A loop phenylalanine, flanked by acidic residues, marks this site on the UPF0173 metal-dependent hydrolase Caur_2542 from Chloroflexus aurantiacus. The binder is an antibody Fv. None of these designs has been made or assayed, and all structures and outcomes are computed.

Target: MATLGRNVTITLIGHGTFHLTTPEGRNILIDAWVDGNPVCPEPWKARVRENLAAIFVTHGHFDHIADLVDLARETGATVVCQYDMVPYLEGEGIPAAQLVGFNKGGTVTVADVRATMTTAHHSSTIYENGQIINLGTAAGYVLRFSNGFTVYHTGDTCVTMDMQIIGELYRPDLVILPIGDHFTMDPRQAAYALKLIGAKYAIPEHYGTFPILTGTPEALIEHCREFGVTTEVIALKPGESVS

Starting design: VH: EVQLVQSGAEVKKPGESLRISCKGSGYSFTSYYMHWVRQAPGQGLEWMGGINPSGGSTGYNQKFQGRVTISADKSISTAYLQWSSLKASDTAMYYCARLGYDFRGLFYFDYWGQGTLVTVSS VL: AIQLTQSPSSLSASVGDRVTITCSATQSVKWMHWYLQKPGQSPQLLIYLGSNRASGVPDRFSGSGSGTDFTLKISRVEAEDVGVYYCMQALRYPYTFGQGTKVEIK

Modelled complex:
Amino acid sequence: MATLGRNVTITLIGHGTFHLTTPEGRNILIDAWVDGNPVCPEPWKARVRENLAAIFVTHGHFDHIADLVDLARETGATVVCQYDMVPYLEGEGIPAAQLVGFNKGGTVTVADVRATMTTAHHSSTIYENGQIINLGTAAGYVLRFSNGFTVYHTGDTCVTMDMQIIGELYRPDLVILPIGDHFTMDPRQAAYALKLIGAKYAIPEHYGTFPILTGTPEALIEHCREFGVTTEVIALKPGESVS
Amino acid sequence: EVQLVQSGAEVKKPGESLRISCKGSGYSFTSYYMHWVRQAPGQGLEWMGGINPSGGSTGYNQKFQGRVTISADKSISTAYLQWSSLKASDTAMYYCARLGYDFRGLFYFDYWGQGTLVTVSS
Amino acid sequence: AIQLTQSPSSLSASVGDRVTITCSATQSVKWMHWYLQKPGQSPQLLIYLGSNRASGVPDRFSGSGSGTDFTLKISRVEAEDVGVYYCMQALRYPYTFGQGTKVEIK
């Protein structure tokens, strides 16, 4: 298992949900599918709630927000999301004081993290009471920690040239990106994304949870060789951490 | 058409082992989780657990954890429910059910097997 | 675990009656699913995602509700509607069913 050595702990909770402990010891979550997530280890259901400072939301699909309202209300964590999700989440019972809405290209500071919202090419909707509710456009995040360690979470997306711009402007140390195919990049597209970004490390996500998501870390590694990409792939199992 | 065909009724004594089966056809077996649901005589439905047949990962209702083993053989499109040591209280109808989902990631049981009656008595 | 409580536990209806079955959850769930188990048969899906009828289910069946309170309605009950009706949540493990509502036709 690779060692980051940068006082950041990254844990795959399952599917697309990640828990991070920052260099200053603050806990954050990226997305919120926990209690109903079929691959989430039981101990982590309680642990994600412990001293949770913030939840960063990439988009409104159910496999990313299923537990968001409950977690936010139970923990008091700040919910950071695309601006147009704010009215929906407030209507669902998250106190306005906990909501930080912004948009692509903007930067906010929450806990000890500077978060810049990036593009992602994906839908962002929820199905409720027989209707499809538009929650704005999907997003990724560049998370800059107090010690300079930088994580780029692409969100759910296809590969896009914006990733090259993000790599050049922010020089992320580590990328979290989907490889599952069907709804997101497949492993070959993700390897090309890593070429565009140029990070030292990558953590694949969003694969295997639904059987139709057939991409694998092994295929990602193979295609990284195809493109001459030297990014080190860190394939976490649910509940597994790298630090 | 989707079909889930279960193995036949079983009459067993306490302490015996048993494995019952559920064969799926009419769909890609590895594209859906398979779950097991118990119904004791005259009682309601109770979820036991399920398996992702693609990678073999399982999830159990805590009530049945350690009491049963759920497995699958994807080469013959078959899921299994197994006891190492039956109790009289295991007397029930056992259903397999396919866990349906849509593009929104929502789950529900869309197809059910015909049931396997397991009777455990001395 | 999210407990689901159905009301009533049983009822007797005449053909043509309107039947209403409620399901209350101990925690908010996004979606309620409904199943019918006819005598001697396995359960069958009636309503999924709160209000969608499964394939082949007549339009006299409808589902509604949100949060913790959900309702299944049969607008004009028919003799073939006898059986036990179950609500079910699959939002989080353990998946749970209501205790069932037995519907008899008199």

Binder residues are marked VH or VL and numbered sequentially along each chain; unmarked residues are the target's. The reference is the best design so far, initially the starting one.

## Design 1

VH L106 in CDR-H3 and VL L91 in CDR-L3 both rest against target F62. Is VH L106W/VL L91F favourable for binding?

Result: No, it is predicted to be strongly unfavourable. No reliable pose emerges, though two larger rings may crowd F62.

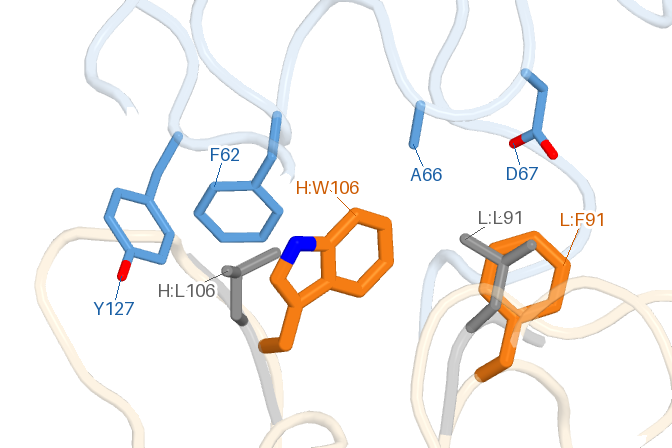
VH L106W/VL L91F near F62, A66, D67 and Y127, with old side chains gray, new ones orange and target residues blue. Only one of the repeated predictions is pictured each time, with dashes for its possible hydrogen bonds; the text counts only contacts that most of the models share.

## Design 2

VH L106V/VL L91W replaces the same leucines beside F62. Does this hurt or help binding?

Result: It hurts badly in the prediction. Without a dependable pose, neither swap can be singled out.

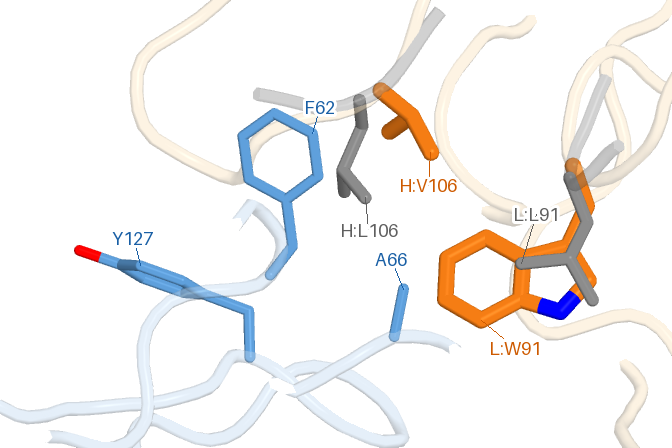
VH L106V/VL L91W near target F62, A66 and Y127.

## Design 3

VH T30 in CDR-H1 has no stable contact, while VH Y101 in CDR-H3 lies against F210. Would VH T30W/Y101L raise or lower binding?

Result: It is expected to lower it sharply. The pose is uncertain, but losing an aromatic partner for F210 may contribute.

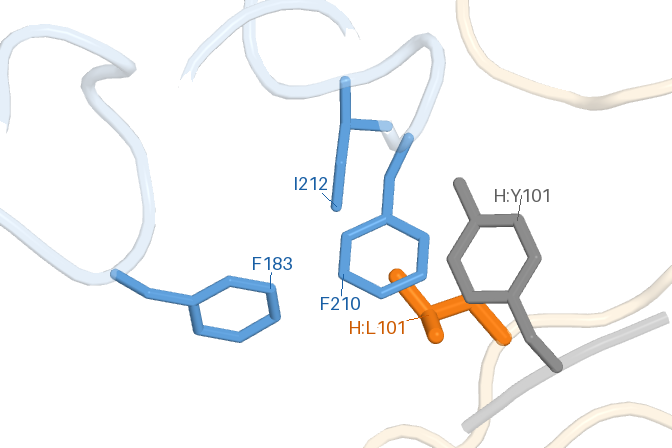
VH Y101L near target F183, F210 and I212.

## Design 4

VH L106 touches F62, and VL Y95 in CDR-L3 has no steady partner. How would VH L106P/VL Y95W change engagement?

Result: Modelled engagement strengthens slightly, making this the reference. The proline keeps the F62 contact, and the tryptophan finds no partner. VL Y93 gains G36, while VL R92 stops packing against D35. Proline may stiffen CDR-H3, though its effect is not isolated.

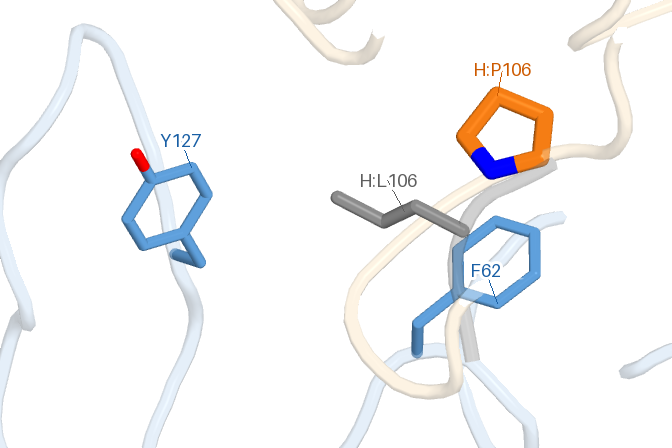
VH L106P near target F62 and Y127.

## Design 5

VH P106 and VL L91 both meet F62, while VL W95 lacks a stable contact. What happens to binding with VH P106A and VL L91W/W95Y?

Result: Predicted binding decreases. The alanine loses F62, as does VL W31, and the new tryptophan settles against A66. VL K30 trades Y88 and E92 for the Y127 backbone. Uncovering hydrophobic F62 may outweigh the contacts VL R92 gains with D35 and D67.

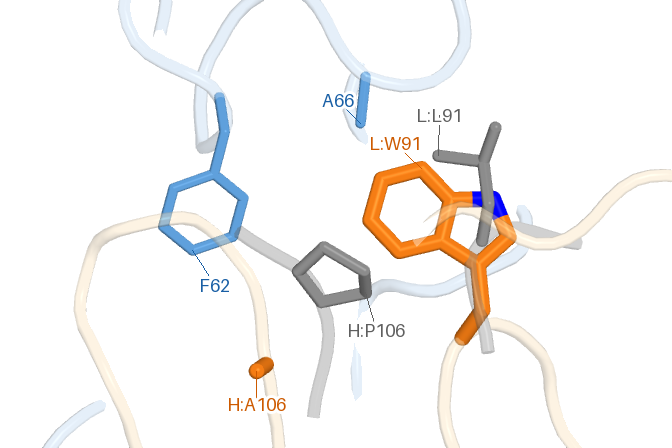
VH P106A/VL L91W near target F62 and A66.

## Design 6

VH S31 in CDR-H1 sits against P211. Neither VL S55 in CDR-L2 nor VL W95 holds a contact. Does VH S31D with VL S55T/W95Y help or hurt?

Result: It helps greatly in the model and becomes the reference. VH D31 only grazes P211, and both swapped VL residues remain without partners. However, VL R92 packs against D35 and forms a salt bridge with D67, while VL Y93 trades G36 for a backbone-to-backbone hydrogen bond with D35. The benefit may be indirect, through a better-seated CDR-L3.

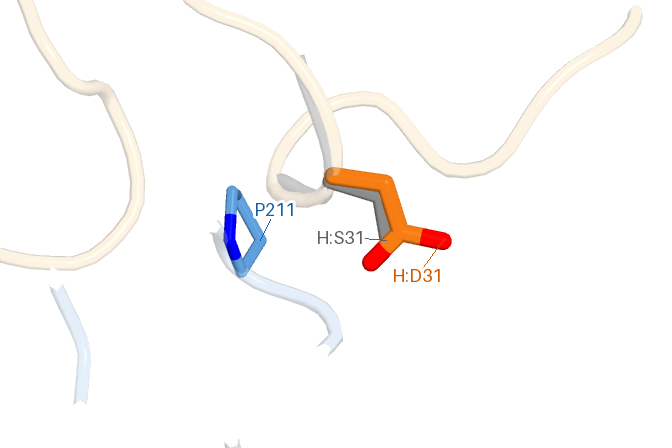
VH S31D near target P211, with the old binder overlaid on the new pose.

## Design 7

VH D31 grazes P211, VL T55 has no partner, and VL L91 brushes D35, G36, F62 and A66. Is VH D31S with VL T55S/L91W a favourable change?

Result: No, the prediction is unfavourable. VH S31 meets I212, and VL W91 covers G36, A66 and D67. The binder shifts, separating VH Y33 from P38, VH Y101 from P211 and VH F103 from F183. Either the shift or the two reversions could be responsible.

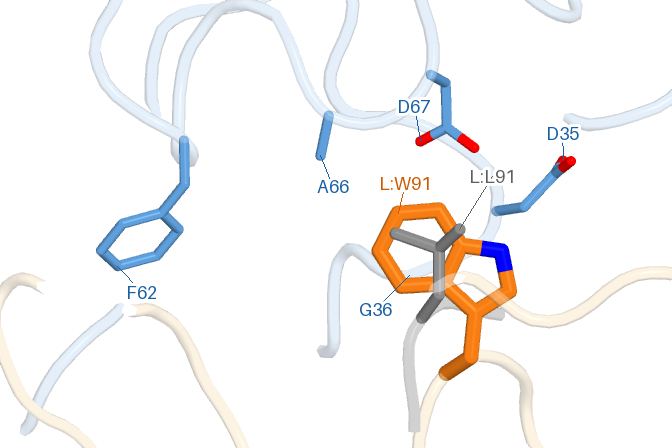
VL L91W near target D35, G36, F62, A66 and D67.

## Design 8

VH L99 in CDR-H3 and VL S28 in CDR-L1 lack steady contacts, and VL L91 touches its patch only lightly. Does VH L99F with VL S28K/L91W hurt or help binding?

Result: It hurts predicted binding slightly. VH F99 finds no partner, VL K28 just reaches D70, and VL W91 spans D35, G36, A66 and D67. The pose shifts and sheds the same three contacts, perhaps partly offset by new packing against T209, P211 and Y127.

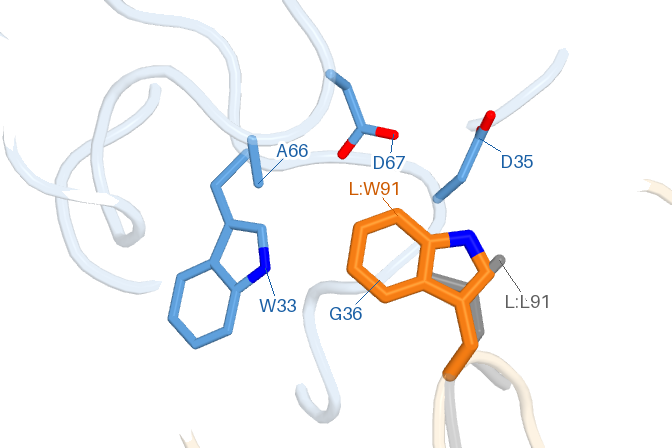
VL L91W near target W33, D35, G36, A66 and D67, with the old binder overlaid on the new pose.

## Design 9

VH S54, S57 and G59 in CDR-H2 have no stable contacts, nor does VL S28, and VL L91 only skims the target. Would VH S54N/S57D/G59K with VL S28K/L91W raise or lower binding?

Result: It is expected to raise it, and all five swaps enter the reference. VH N54 hydrogen-bonds to the P211 backbone, VL K28 forms a salt bridge with D70, and VL W91 covers D35, G36, A66 and D67. VH D57 and VH K59 find no target partners.

The pose shifts with the same three losses, while VH N52 gains P211, VH F103 gains Y127 and VH P106 gains W33. A polar anchor on each chain may be what makes this arrangement pay.

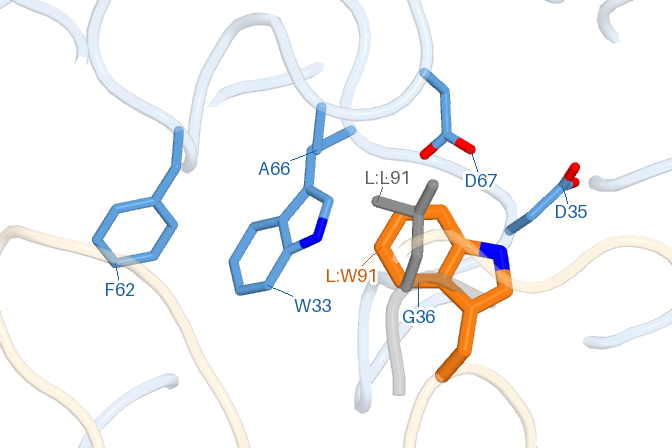
VL L91W near target W33, D35, G36, F62, A66 and D67.

## Design 10

VH N54 bonds to the P211 backbone, while neighbouring VH G55 has no steady contact. How would VH N54Y/G55S change engagement?

Result: Computed engagement strengthens slightly, giving a new reference. VH Y54 lies against T214, VH S55 has no partner, and VH P106 loses W33. The ring's broad surface may compensate for the lost hydrogen bond.

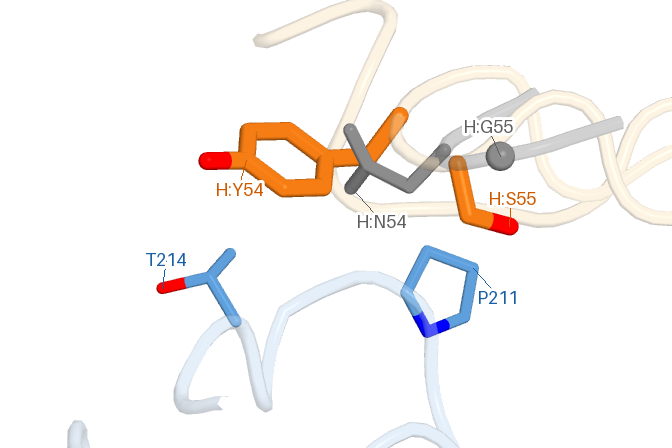
VH N54Y/G55S near target P211 and T214.

## Design 11

VH P106 rests on F62. What happens to binding with VH P106V?

Result: Predicted binding stays about level, so proline remains. Valine touches W33, F62 and F210, yet the added contacts bring no clear gain. Either compact, nonpolar side chain seems to suit this aromatic patch, suggesting that valine alone does not explain design 2.

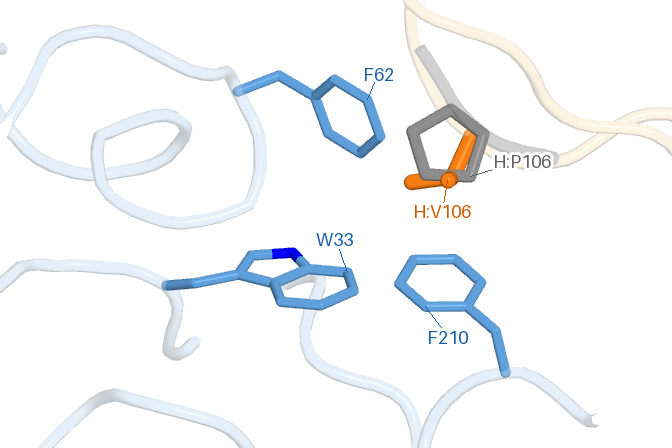
VH P106V near target W33, F62 and F210.

## Design 12

VH Y54 meets T214, VH F103 in CDR-H3 meets Y127, and VL W91 covers D35, G36, A66 and D67. Does VH Y54V/F103V with VL W91S help or hurt?

Result: It hurts in the model. VH V54 touches P211, VH V103 keeps Y127, and VL S91 makes only a backbone hydrogen bond with G36. VH F107 loses P38, VL K30 loses A66, and VH K59 approaches the like-charged K45. Shrinking three aromatics probably costs packing, though their individual shares are unknown.

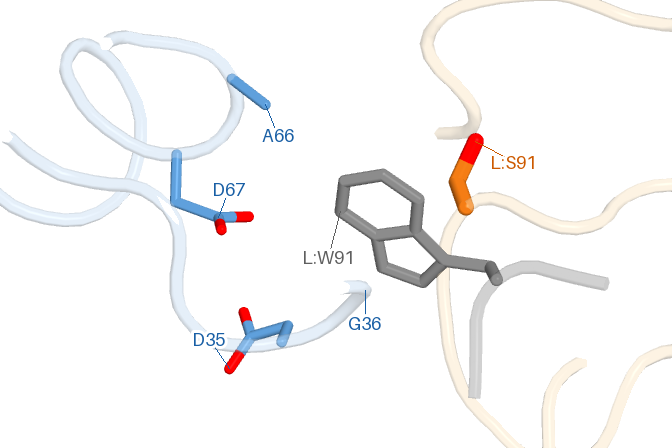
VL W91S near target D35, G36, A66 and D67.

## Design 13

VH S28 in CDR-H1 has no lasting contact. Is VH S28T favourable for binding?

Result: It is predicted to be neutral and is not kept. Threonine also finds no partner, which likely explains why its extra methyl matters little.

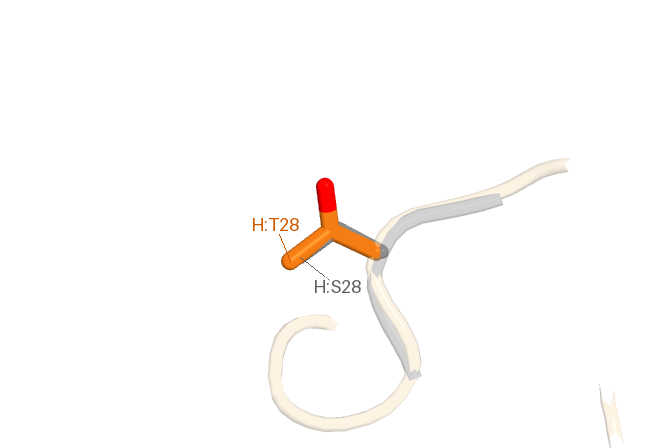
VH S28T, with no target residue near enough to show.

## Design 14

VH D57 in CDR-H2 has no steady target partner. Does VH D57E hurt or help binding?

Result: Neither, by prediction, so the reference stands. Glutamate lengthens the side chain and keeps the charge, but still makes no stable contact.

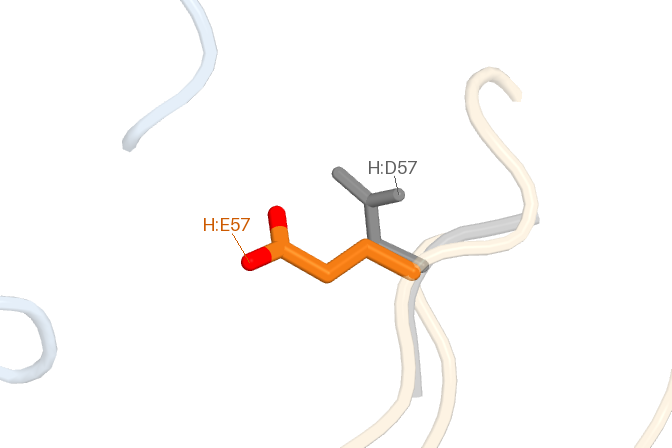
VH D57E, with no target residue near enough to show.

## What the predictions favour

Design 10 is the best overall, with a confidently modelled interface and far better predicted binding than the start. It carries VH S31D/S54Y/G55S/S57D/G59K/L106P and VL S28K/S55T/L91W.

Final design: VH: EVQLVQSGAEVKKPGESLRISCKGSGYSFTDYYMHWVRQAPGQGLEWMGGINPYSGDTKYNQKFQGRVTISADKSISTAYLQWSSLKASDTAMYYCARLGYDFRGPFYFDYWGQGTLVTVSS VL: AIQLTQSPSSLSASVGDRVTITCSATQKVKWMHWYLQKPGQSPQLLIYLGSNRATGVPDRFSGSGSGTDFTLKISRVEAEDVGVYYCMQAWRYPYTFGQGTKVEIK

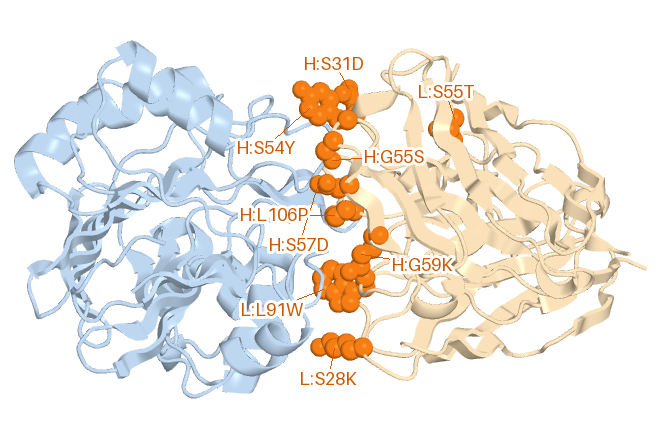
The final complex, with the target pale blue, the binder pale orange and side chains changed from the start as orange spheres.

The predictions favour a compact, nonpolar side chain against F62, either proline or valine at VH 106. Around it, aromatics carry much of the packing: VH Y101 and VH F107 on F210, VH F103 on Y127, VH Y33 on P211 and VH Y54 on T214. Basic residues suit the acidic flank, pairing VL K28 with D70 and VL R92 with E42. Tryptophan at VL 91 spans D35, G36, A66 and D67, but comes out ahead only alongside VL K28 and the CDR-H2 swaps.

Judging from combined swaps, the predictions disfavour tryptophan or alanine at VH 106, leucine at VH 101, and shrinking several interface aromatics at once.